# Side-chain swaps in a minibinder against OPG091

The target is Orthopoxvirus protein OPG091: MDPVNFIKTYAPRGSIIFINYTMSLTSHLNPSIEKHVGIYYGTLLSEHLVVESTYRKGVRIVPLDSFFEGYLSAKVYMLENIQVMKIAADTSLTLLGIPYGFGHDRMYCFKLVADCYKNAGIDTSSKRILGKDIFLSQNFTDDNRWIKIYDSNNLTFWQIDYLKG

The starting binder is: MTLRRIRRMVRELERYARALEEHADPDTDFGIFMLEYLVDVALELERELERIGETPELLRTLRRLVRRLRRAVRAYRRARRRYARQ

Computed backbone of the complex, before any changes:
């Protein structure tokens, strides 16, 4: 099943989507295993939407199909607590328009997710890099509270059991 | 900042710079921003070493590193344009 149809069918609001648009899943340029992330907002007027932060546009909301344009791989994660996820999804809209960056008044992609979930009561660990605390994809994917429900490199449907609850 | 800490940070920067020079494909916006962050750190360390004034070899090493990182940023931005996600 392709990731767009999977998300439309099974992913709760607030699911986080790690996505890579290049061939390399290992970065020679940064320590993060996954290169980008967005938050699945859910539907508005029958449009499936994702909130993300990009360098040129800052925090923005886009159609799910547009988020996946040109992707090479994707992984989707969720938490057990659906109410927390709904709060994080709703929080993402309050951050629209914030420019990209590492500063306090800035929002890079992993920080967007971390901040939305902090507002919902979930603290995300960070890695200290050259004197700055930086959120990486591993800070989510290595945290056992986060449940992988989709992996484009493994098309076995074994993770949907969490979606039945 | 102490000279010992500066030396440690320069070694860490060199490790990241080597990884950057081996990159063949453009990364997402996070990767570009990490490169620019490394340049900012390197420039700050350069200013600190200039203020200390007694480590010409380390300052020269750091200035070479800044040039390497800036070349990597330019190469990365050129490659990114071929994969432009708007």
């Amino acid at each position: 099943m392709d990731p767009v149809n999977f998300i439309k069918t099974y992913a709760p609001r607030g699911s986080i989507i790690f996505i890579n648009y290049t061939m390399s899943l290992t970065s020679h340029l940064n320590p993060s295993i996954e290169k980008h992330v967005g938050i699945y907002y859910g539907t508005l007027l029958s449009e499936h939407l994702v909130v993300e932060s990009t360098y040129r546009k800052g925090v923005r909301i886009v159609p799910l199909d547009s988020f996946f344009e040109g992707y090479l791989s994707a992984k989707v994660y969720m938490l057990e607590n659906i109410q927390v996820m709904k709060i994080a999804a709703d929080t993402s809209l309050t951050l629209l328009g914030i420019p990209y960056g590492f500063g306090h008044d800035r929002m890079y992609c992993f920080k967007l997710v971390a901040d939305c979930y902090k507002n919902a009561g979930i603290d995300t660990s960070s890695k200290r890099i050259l004197g700055k605390d930086i959120f990486l994809s591993q800070n989510f994917t290595d945290d056992n509270r986060w449940i992988k429900i989709y992996d484009s490199n493994n098309l076995t449907f074994w993770q949907i059991d969490y979606l039945k609850g | 900042m102490t000279l010992r800490r500066i030396r440690r940070m320069v070694r860490e920067l060199e490790r990241y710079a080597r990884a950057l020079e081996e990159h063949a494909d453009p990364d997402t916006d996070f990767g570009i921003f990490m490169l620019e962050y490394l340049v900012d750190v390197a420039l700050e360390l350069e200013r600190e070493l200039e203020r200390i004034g007694e480590t010409p070899e380390l300052l020269r090493t750091l200035r070479r590193l800044v040039r390497r990182l800036r070349r990597a940023v330019r190469a990365y931005r050129r490659a990114r344009r071929r994969y432009a996600r708007q």

All structures and binding effects described here are computed predictions, not measurements.

## A19F, G31A and Q86R

For binding to the target, A19F, G31A and Q86R together are predicted to be severely detrimental. In the starting binder, A19 on helix 1 rests against target H28, while G31 on helix 2 and the terminal Q86 only graze target N30 and R60. Each swap adds bulk, and R86 could bring like charges together, but with no reliable pose we cannot assign blame. The start remains the incumbent.

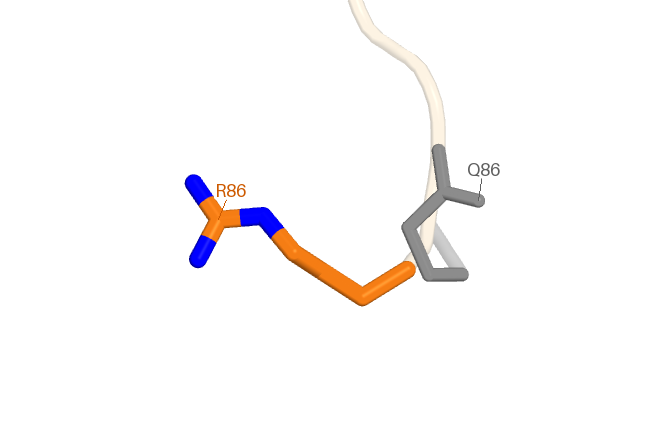
Q86R overlaid on the earlier pose, with no target residue near enough to draw; close-ups show old side chains gray, new ones orange and target residues blue. The close-ups each come from a single predicted structure, whose polar contacts are dashed; the description keeps to bonds found in a majority of the models.

## D25N

Introduce D25N and what you get is essentially no shift in predicted binding. This binder loop residue brushes target T22 and S24 as aspartate, and T22 and M23 as asparagine. Its charge seems to matter little at so light a contact, and the incumbent stays.

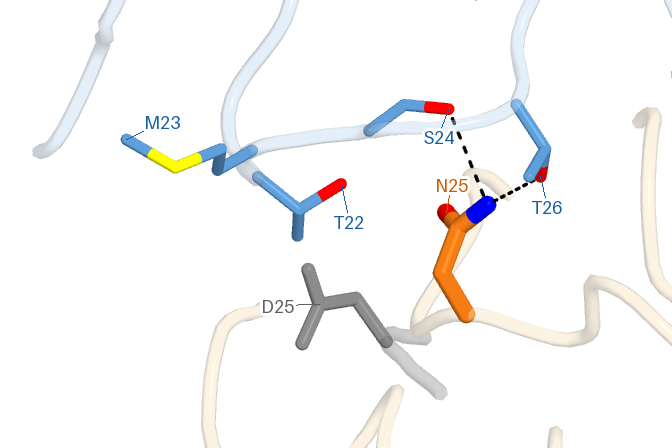
D25N with target T22, M23, S24 and T26.

## L20F

If the binder takes on L20F, its engagement with the target will likely be enhanced. On helix 1, the leucine leans on target L29, whereas the phenylalanine lies against N30 and P31. Aromatic rings sit well on proline, which may explain the gain. Elsewhere, binder Y37 picks up target I129 and binder V41 reaches L130. This becomes the incumbent.

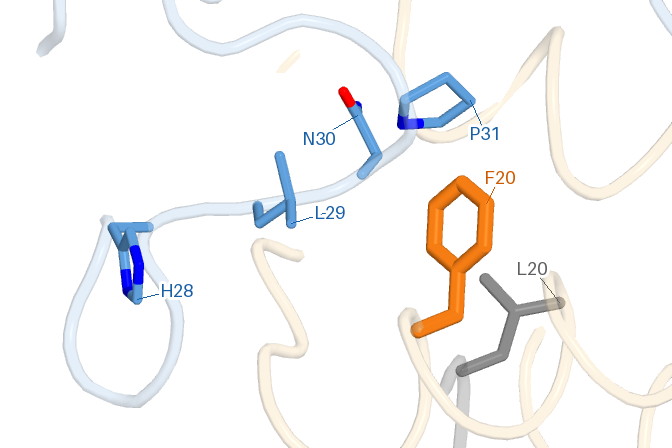
L20F with target H28, L29, N30 and P31.

## F20L and F30I

F20L with F30I, compared with the incumbent, produces far looser predicted binding. No dependable pose emerges. F20L merely restores the starting leucine, which docked acceptably, so F30I is implicated. Binder F30, on helix 2, nestles among target S32, F102, Y108, F110, I134 and L136, and its backbone hydrogen-bonds to Y100. A shorter, branched isoleucine presumably cannot fill that largely hydrophobic pocket. Neither swap is kept.

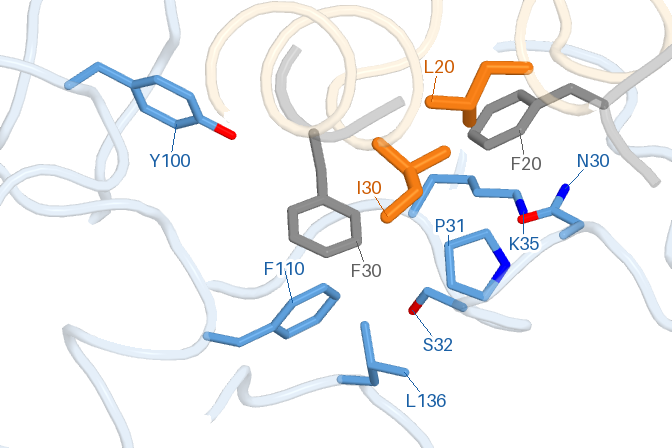
F30I and F20L with target N30, P31, S32, K35, Y100, F110 and L136.

## A24K

Due to A24K, the modelled interaction is undermined. Neither alanine nor lysine at this binder loop position holds a steady contact with the target, so the contacts do not explain the loss. The incumbent stands.

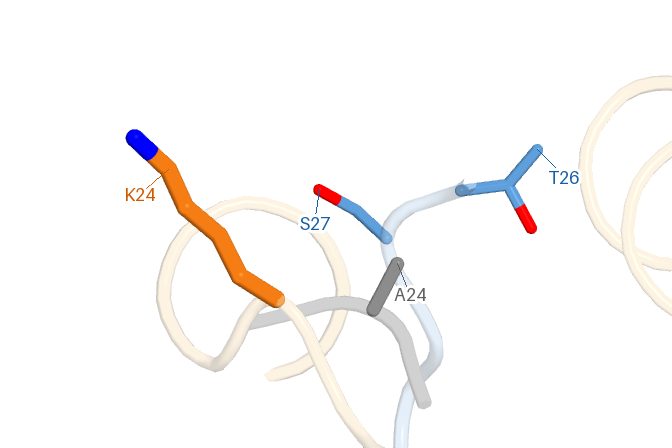
A24K with target T26 and S27.

## D25N and Y37W

For predicted binding, D25N with Y37W is about neutral. Binder residue 25 moves its hydrogen bond from target S24 to T22. On helix 2, tryptophan covers the same target residues as Y37 (F102, I129, L130, K132 and I134) but gives up the hydrogen bonds to the I129 and L130 backbone, and binder V41 loses L130. Aromatic coverage may count for more here than those bonds. The incumbent is retained.

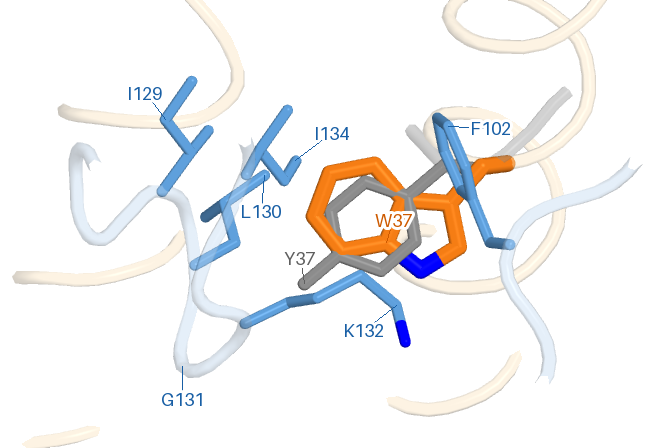
Y37W with target F102, I129, L130, G131, K132 and I134.

## E12R

Introduce E12R and what you get is a decline in predicted binding. Binder E12, on helix 1, lies against target L130, which the arginine only skims. The swap also puts a positive charge near a target stretch bearing R128 and K132, a plausible penalty, although E12 has no salt bridge to lose. We keep glutamate.

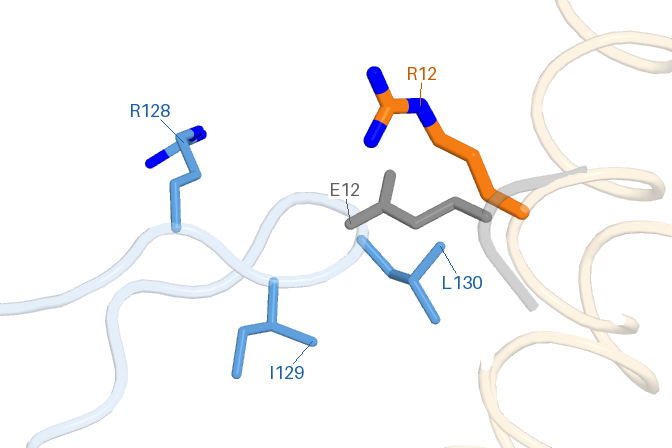
E12R with target R128, I129 and L130.

## M9H, H23L and M34F

If the binder takes on M9H, H23L and M34F, its engagement will likely be impaired. On helix 1, residue 9 still meets target L130, though with a more polar side chain, and L23 settles onto T26 and L29 where histidine just grazed T26. On helix 2, F34 keeps target I129 and I134 but trades F102 for P31, while binder Y37 loses I129. A rigid ring may fit less well than flexible methionine, but the effects cannot be separated. All three are dropped.

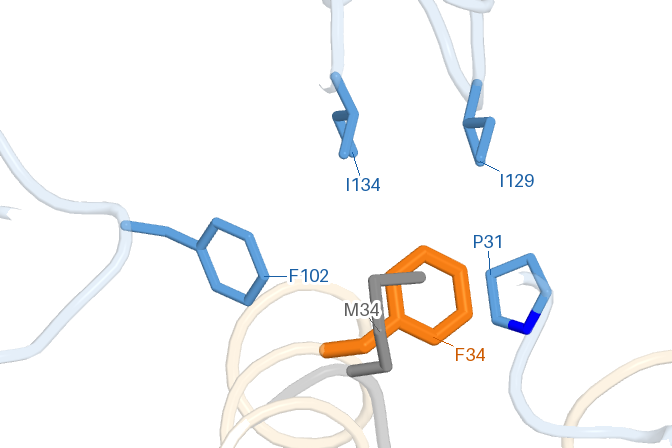
M34F with target P31, F102, I129 and I134.

## E12K

Against the incumbent, E12K produces looser predicted binding. Lysine keeps the contact with target L130, while binder V41 loses its own and binder R77 gains a hydrogen bond to target Y55. Since both basic replacements fare worse, even when residue 12 stays against L130, charge is the likelier explanation. E12 stays.

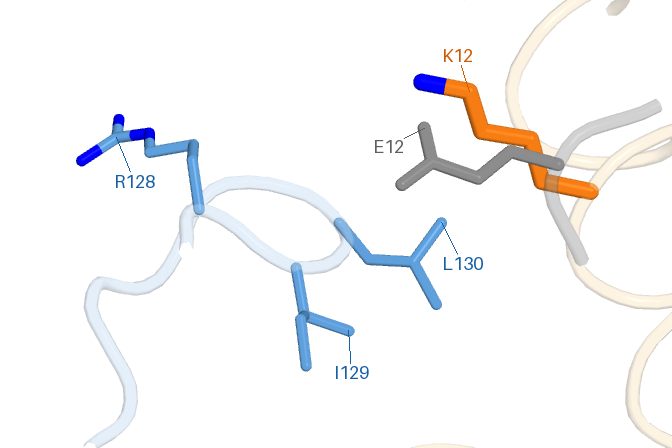
E12K with target R128, I129 and L130.

## F20L, H23G and Y37H

Due to F20L, H23G and Y37H, the modelled interaction is badly undermined. The binder gives up the ring lying on target N30 and P31, puts helix-weakening glycine where histidine grazed T26, and offers a smaller, more polar ring to the patch around F102 and L130. With no trustworthy pose, these are only possible causes, and the incumbent holds.

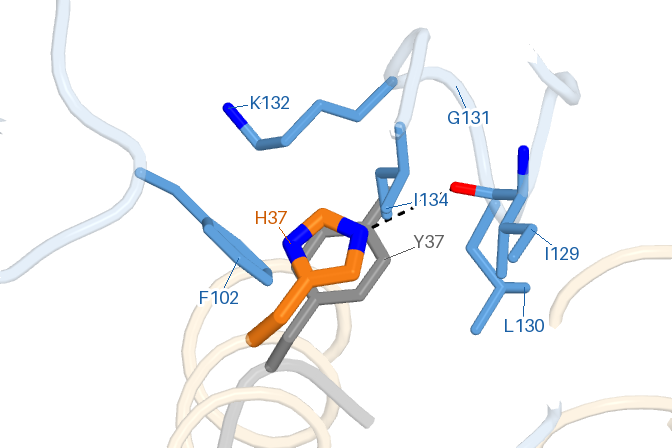
Y37H with target F102, I129, L130, G131, K132 and I134.

## D27E and R80Y

For binding, D27E with R80Y is predicted to be detrimental. Lengthening the binder's loop acid moves its glancing contacts from target Y21 and T22 to L29 and N30. Near the binder's C-terminus, R80 rests on target Y55, but the tyrosine finds no steady partner. Binder Y37 and V41 also lose target I129 and L130, respectively. The lost packing may explain the decline, though neither swap is isolated, and neither is kept.

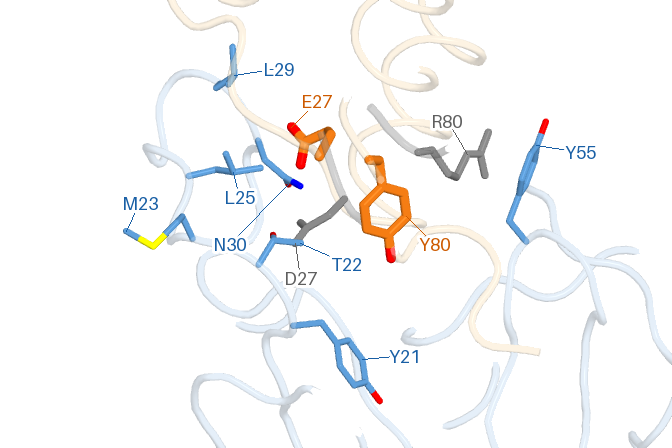
D27E and R80Y with target Y21, T22, M23, L25, L29, N30 and Y55.

## A19I, H23V and D25S

Introduce A19I, H23V and D25S and what you get is an improvement in predicted binding. Binder A19 hardly reaches target L29, whereas isoleucine packs against P31. V23 exchanges histidine's faint touch on target T26 for packing and a backbone hydrogen bond with K35. S25 gives up a hydrogen bond to target S24 and rests on T22. Firmer contact along the end of helix 1 plausibly outweighs binder F30 losing target S32 and Y37 losing I129. The three share the credit and enter the incumbent.

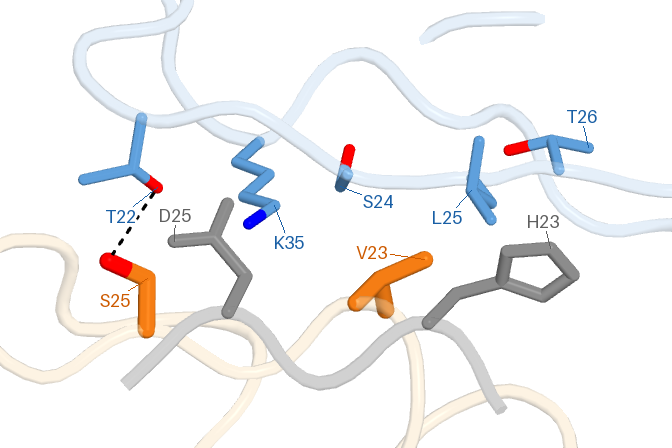
H23V and D25S with target T22, S24, L25, T26 and K35, the old binder overlaid on the new pose.

## F30W and R80M

If the binder takes on F30W and R80M, its engagement will likely be greatly impaired. No convincing pose remains. In this incumbent, R80 has no steady target contact, while F30 sits against target Y108, F110, I134 and L136. Suspicion therefore falls on tryptophan being too large for the pocket, though it is not tested alone. Both swaps are discarded.

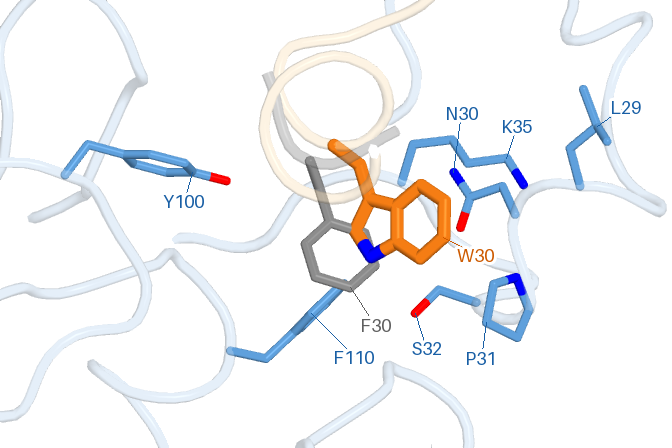
F30W with target L29, N30, P31, S32, K35, Y100 and F110.

## A24K in the V23 background

A24K, compared with the present incumbent, produces looser predicted binding. The binder's alanine has no lasting target contact, and the lysine merely brushes target T22. Again the contacts offer no explanation, and the incumbent is unchanged.

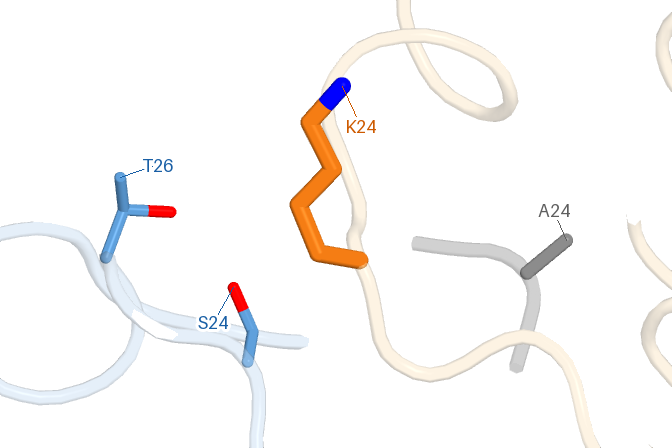
A24K with target S24 and T26, the old binder overlaid on the new pose.

## A24L, F30V and L38F

Due to A24L, F30V and L38F, the modelled interaction is severely undermined. No credible pose is found. Binder A24 has no steady contact and L38, on helix 2, only skims target L130, so shrinking F30 in its pocket is the natural suspect. That echoes F30I, although the two bulkier residues could contribute. The incumbent stays.

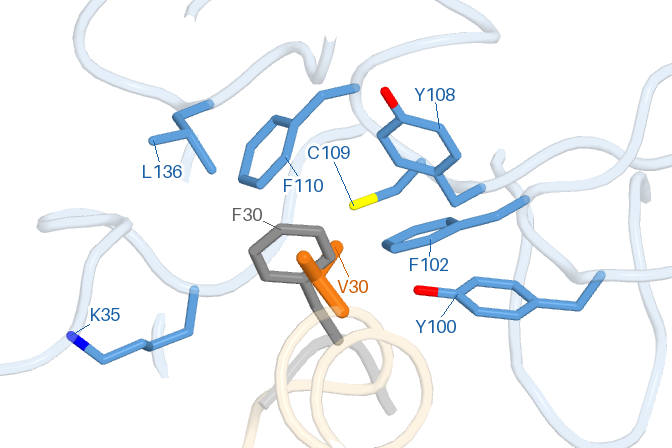
F30V with target K35, Y100, F102, Y108, C109, F110 and L136.

## E22R, D29M and Q86E

For predicted binding, the combination of E22R, D29M and Q86E is detrimental. Binder residue 22, on helix 1, only shifts its light touch from target S24 and L25 to T26. On helix 2, M29 keeps target Y55 and Y100 but loses T54 and aspartate's hydrogen bond to the Y55 backbone, which a methionine side chain is ill suited to replace. Binder T28 also loses target K35. At the previously free terminus, E86 gains target T54 and a backbone hydrogen bond with R56, apparently too little compensation. None is carried forward.

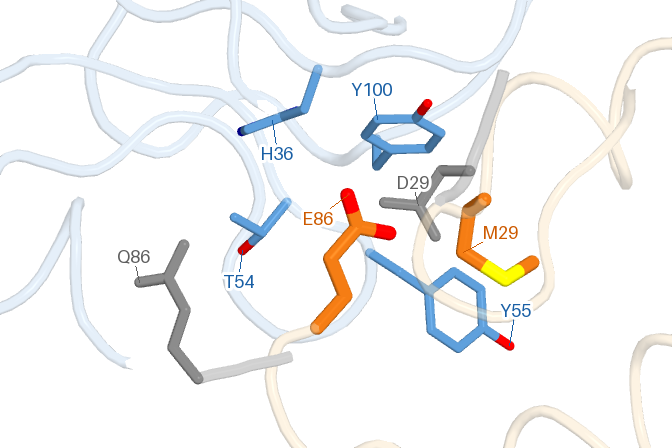
Q86E and D29M with target H36, T54, Y55 and Y100, the old binder overlaid on the new pose.

## V23A and A24K

Introduce V23A with A24K and what you get is an improvement in predicted binding. Binder residue 23 gives up its packing and hydrogen bond with target K35 and just grazes L25 and I33, while residue 24 still has no steady partner. The gains lie further along the binder: T28 hydrogen-bonds to the target I33 backbone and packs on E34, and F30 regains S32, although D29 loses T54.

A24K alone hurt this same incumbent, so V23A makes the difference, perhaps by letting the loop reseat. Whether lysine helps alongside it is untested. Both swaps are kept.

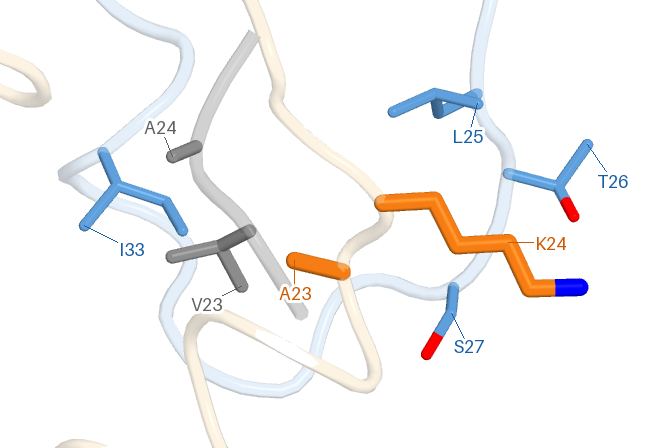
V23A and A24K with target L25, T26, S27 and I33, the old binder overlaid on the new pose.

## What the target wants from a binder

The best design carries A19I, L20F, H23A, A24K and D25S. It has a confidently modelled interface and is predicted to bind far better than the start.

Its sequence is: MTLRRIRRMVRELERYARIFEEAKSPDTDFGIFMLEYLVDVALELERELERIGETPELLRTLRRLVRRLRRAVRAYRRARRRYARQ

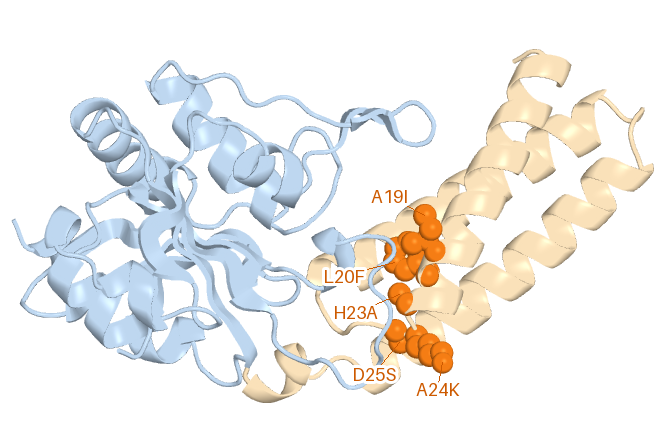
The whole final complex, target pale blue and binder pale orange, with side chains that differ from the start as orange spheres.

The predictions favor a hydrophobic core on binder helix 2. Phenylalanine at 30 fills the pocket of target F102, Y108, F110, I134 and L136, and every candidate with a smaller or larger replacement loses its pose. Binder F33 covers target Y55 and Y100 to F102, and M34 meets F102 and I134. Position 37 appears to want a large aromatic beside target L130, with tyrosine retained and tryptophan tolerated. At the edge of this core, D29 supplies a hydrogen bond to the target Y55 backbone.

On helix 1, binder M9, E12 and L13 gather around target L130, and Y16 rests on I129. The predictions favor glutamate over lysine or arginine at 12, and substantial hydrophobic side chains at 19 and 20, where I19 finally meets target L29 and N30, and F20 meets I33. Alanine suits 23 when lysine follows it, with binder P26 and T28 lying along target I33 to K35.

The predicted gains all come from the end of helix 1 and the loop after it, with the core's sequence left intact. The things to avoid are resizing F30, placing a positive charge at 12, and judging a loop swap such as A24K apart from its neighbors.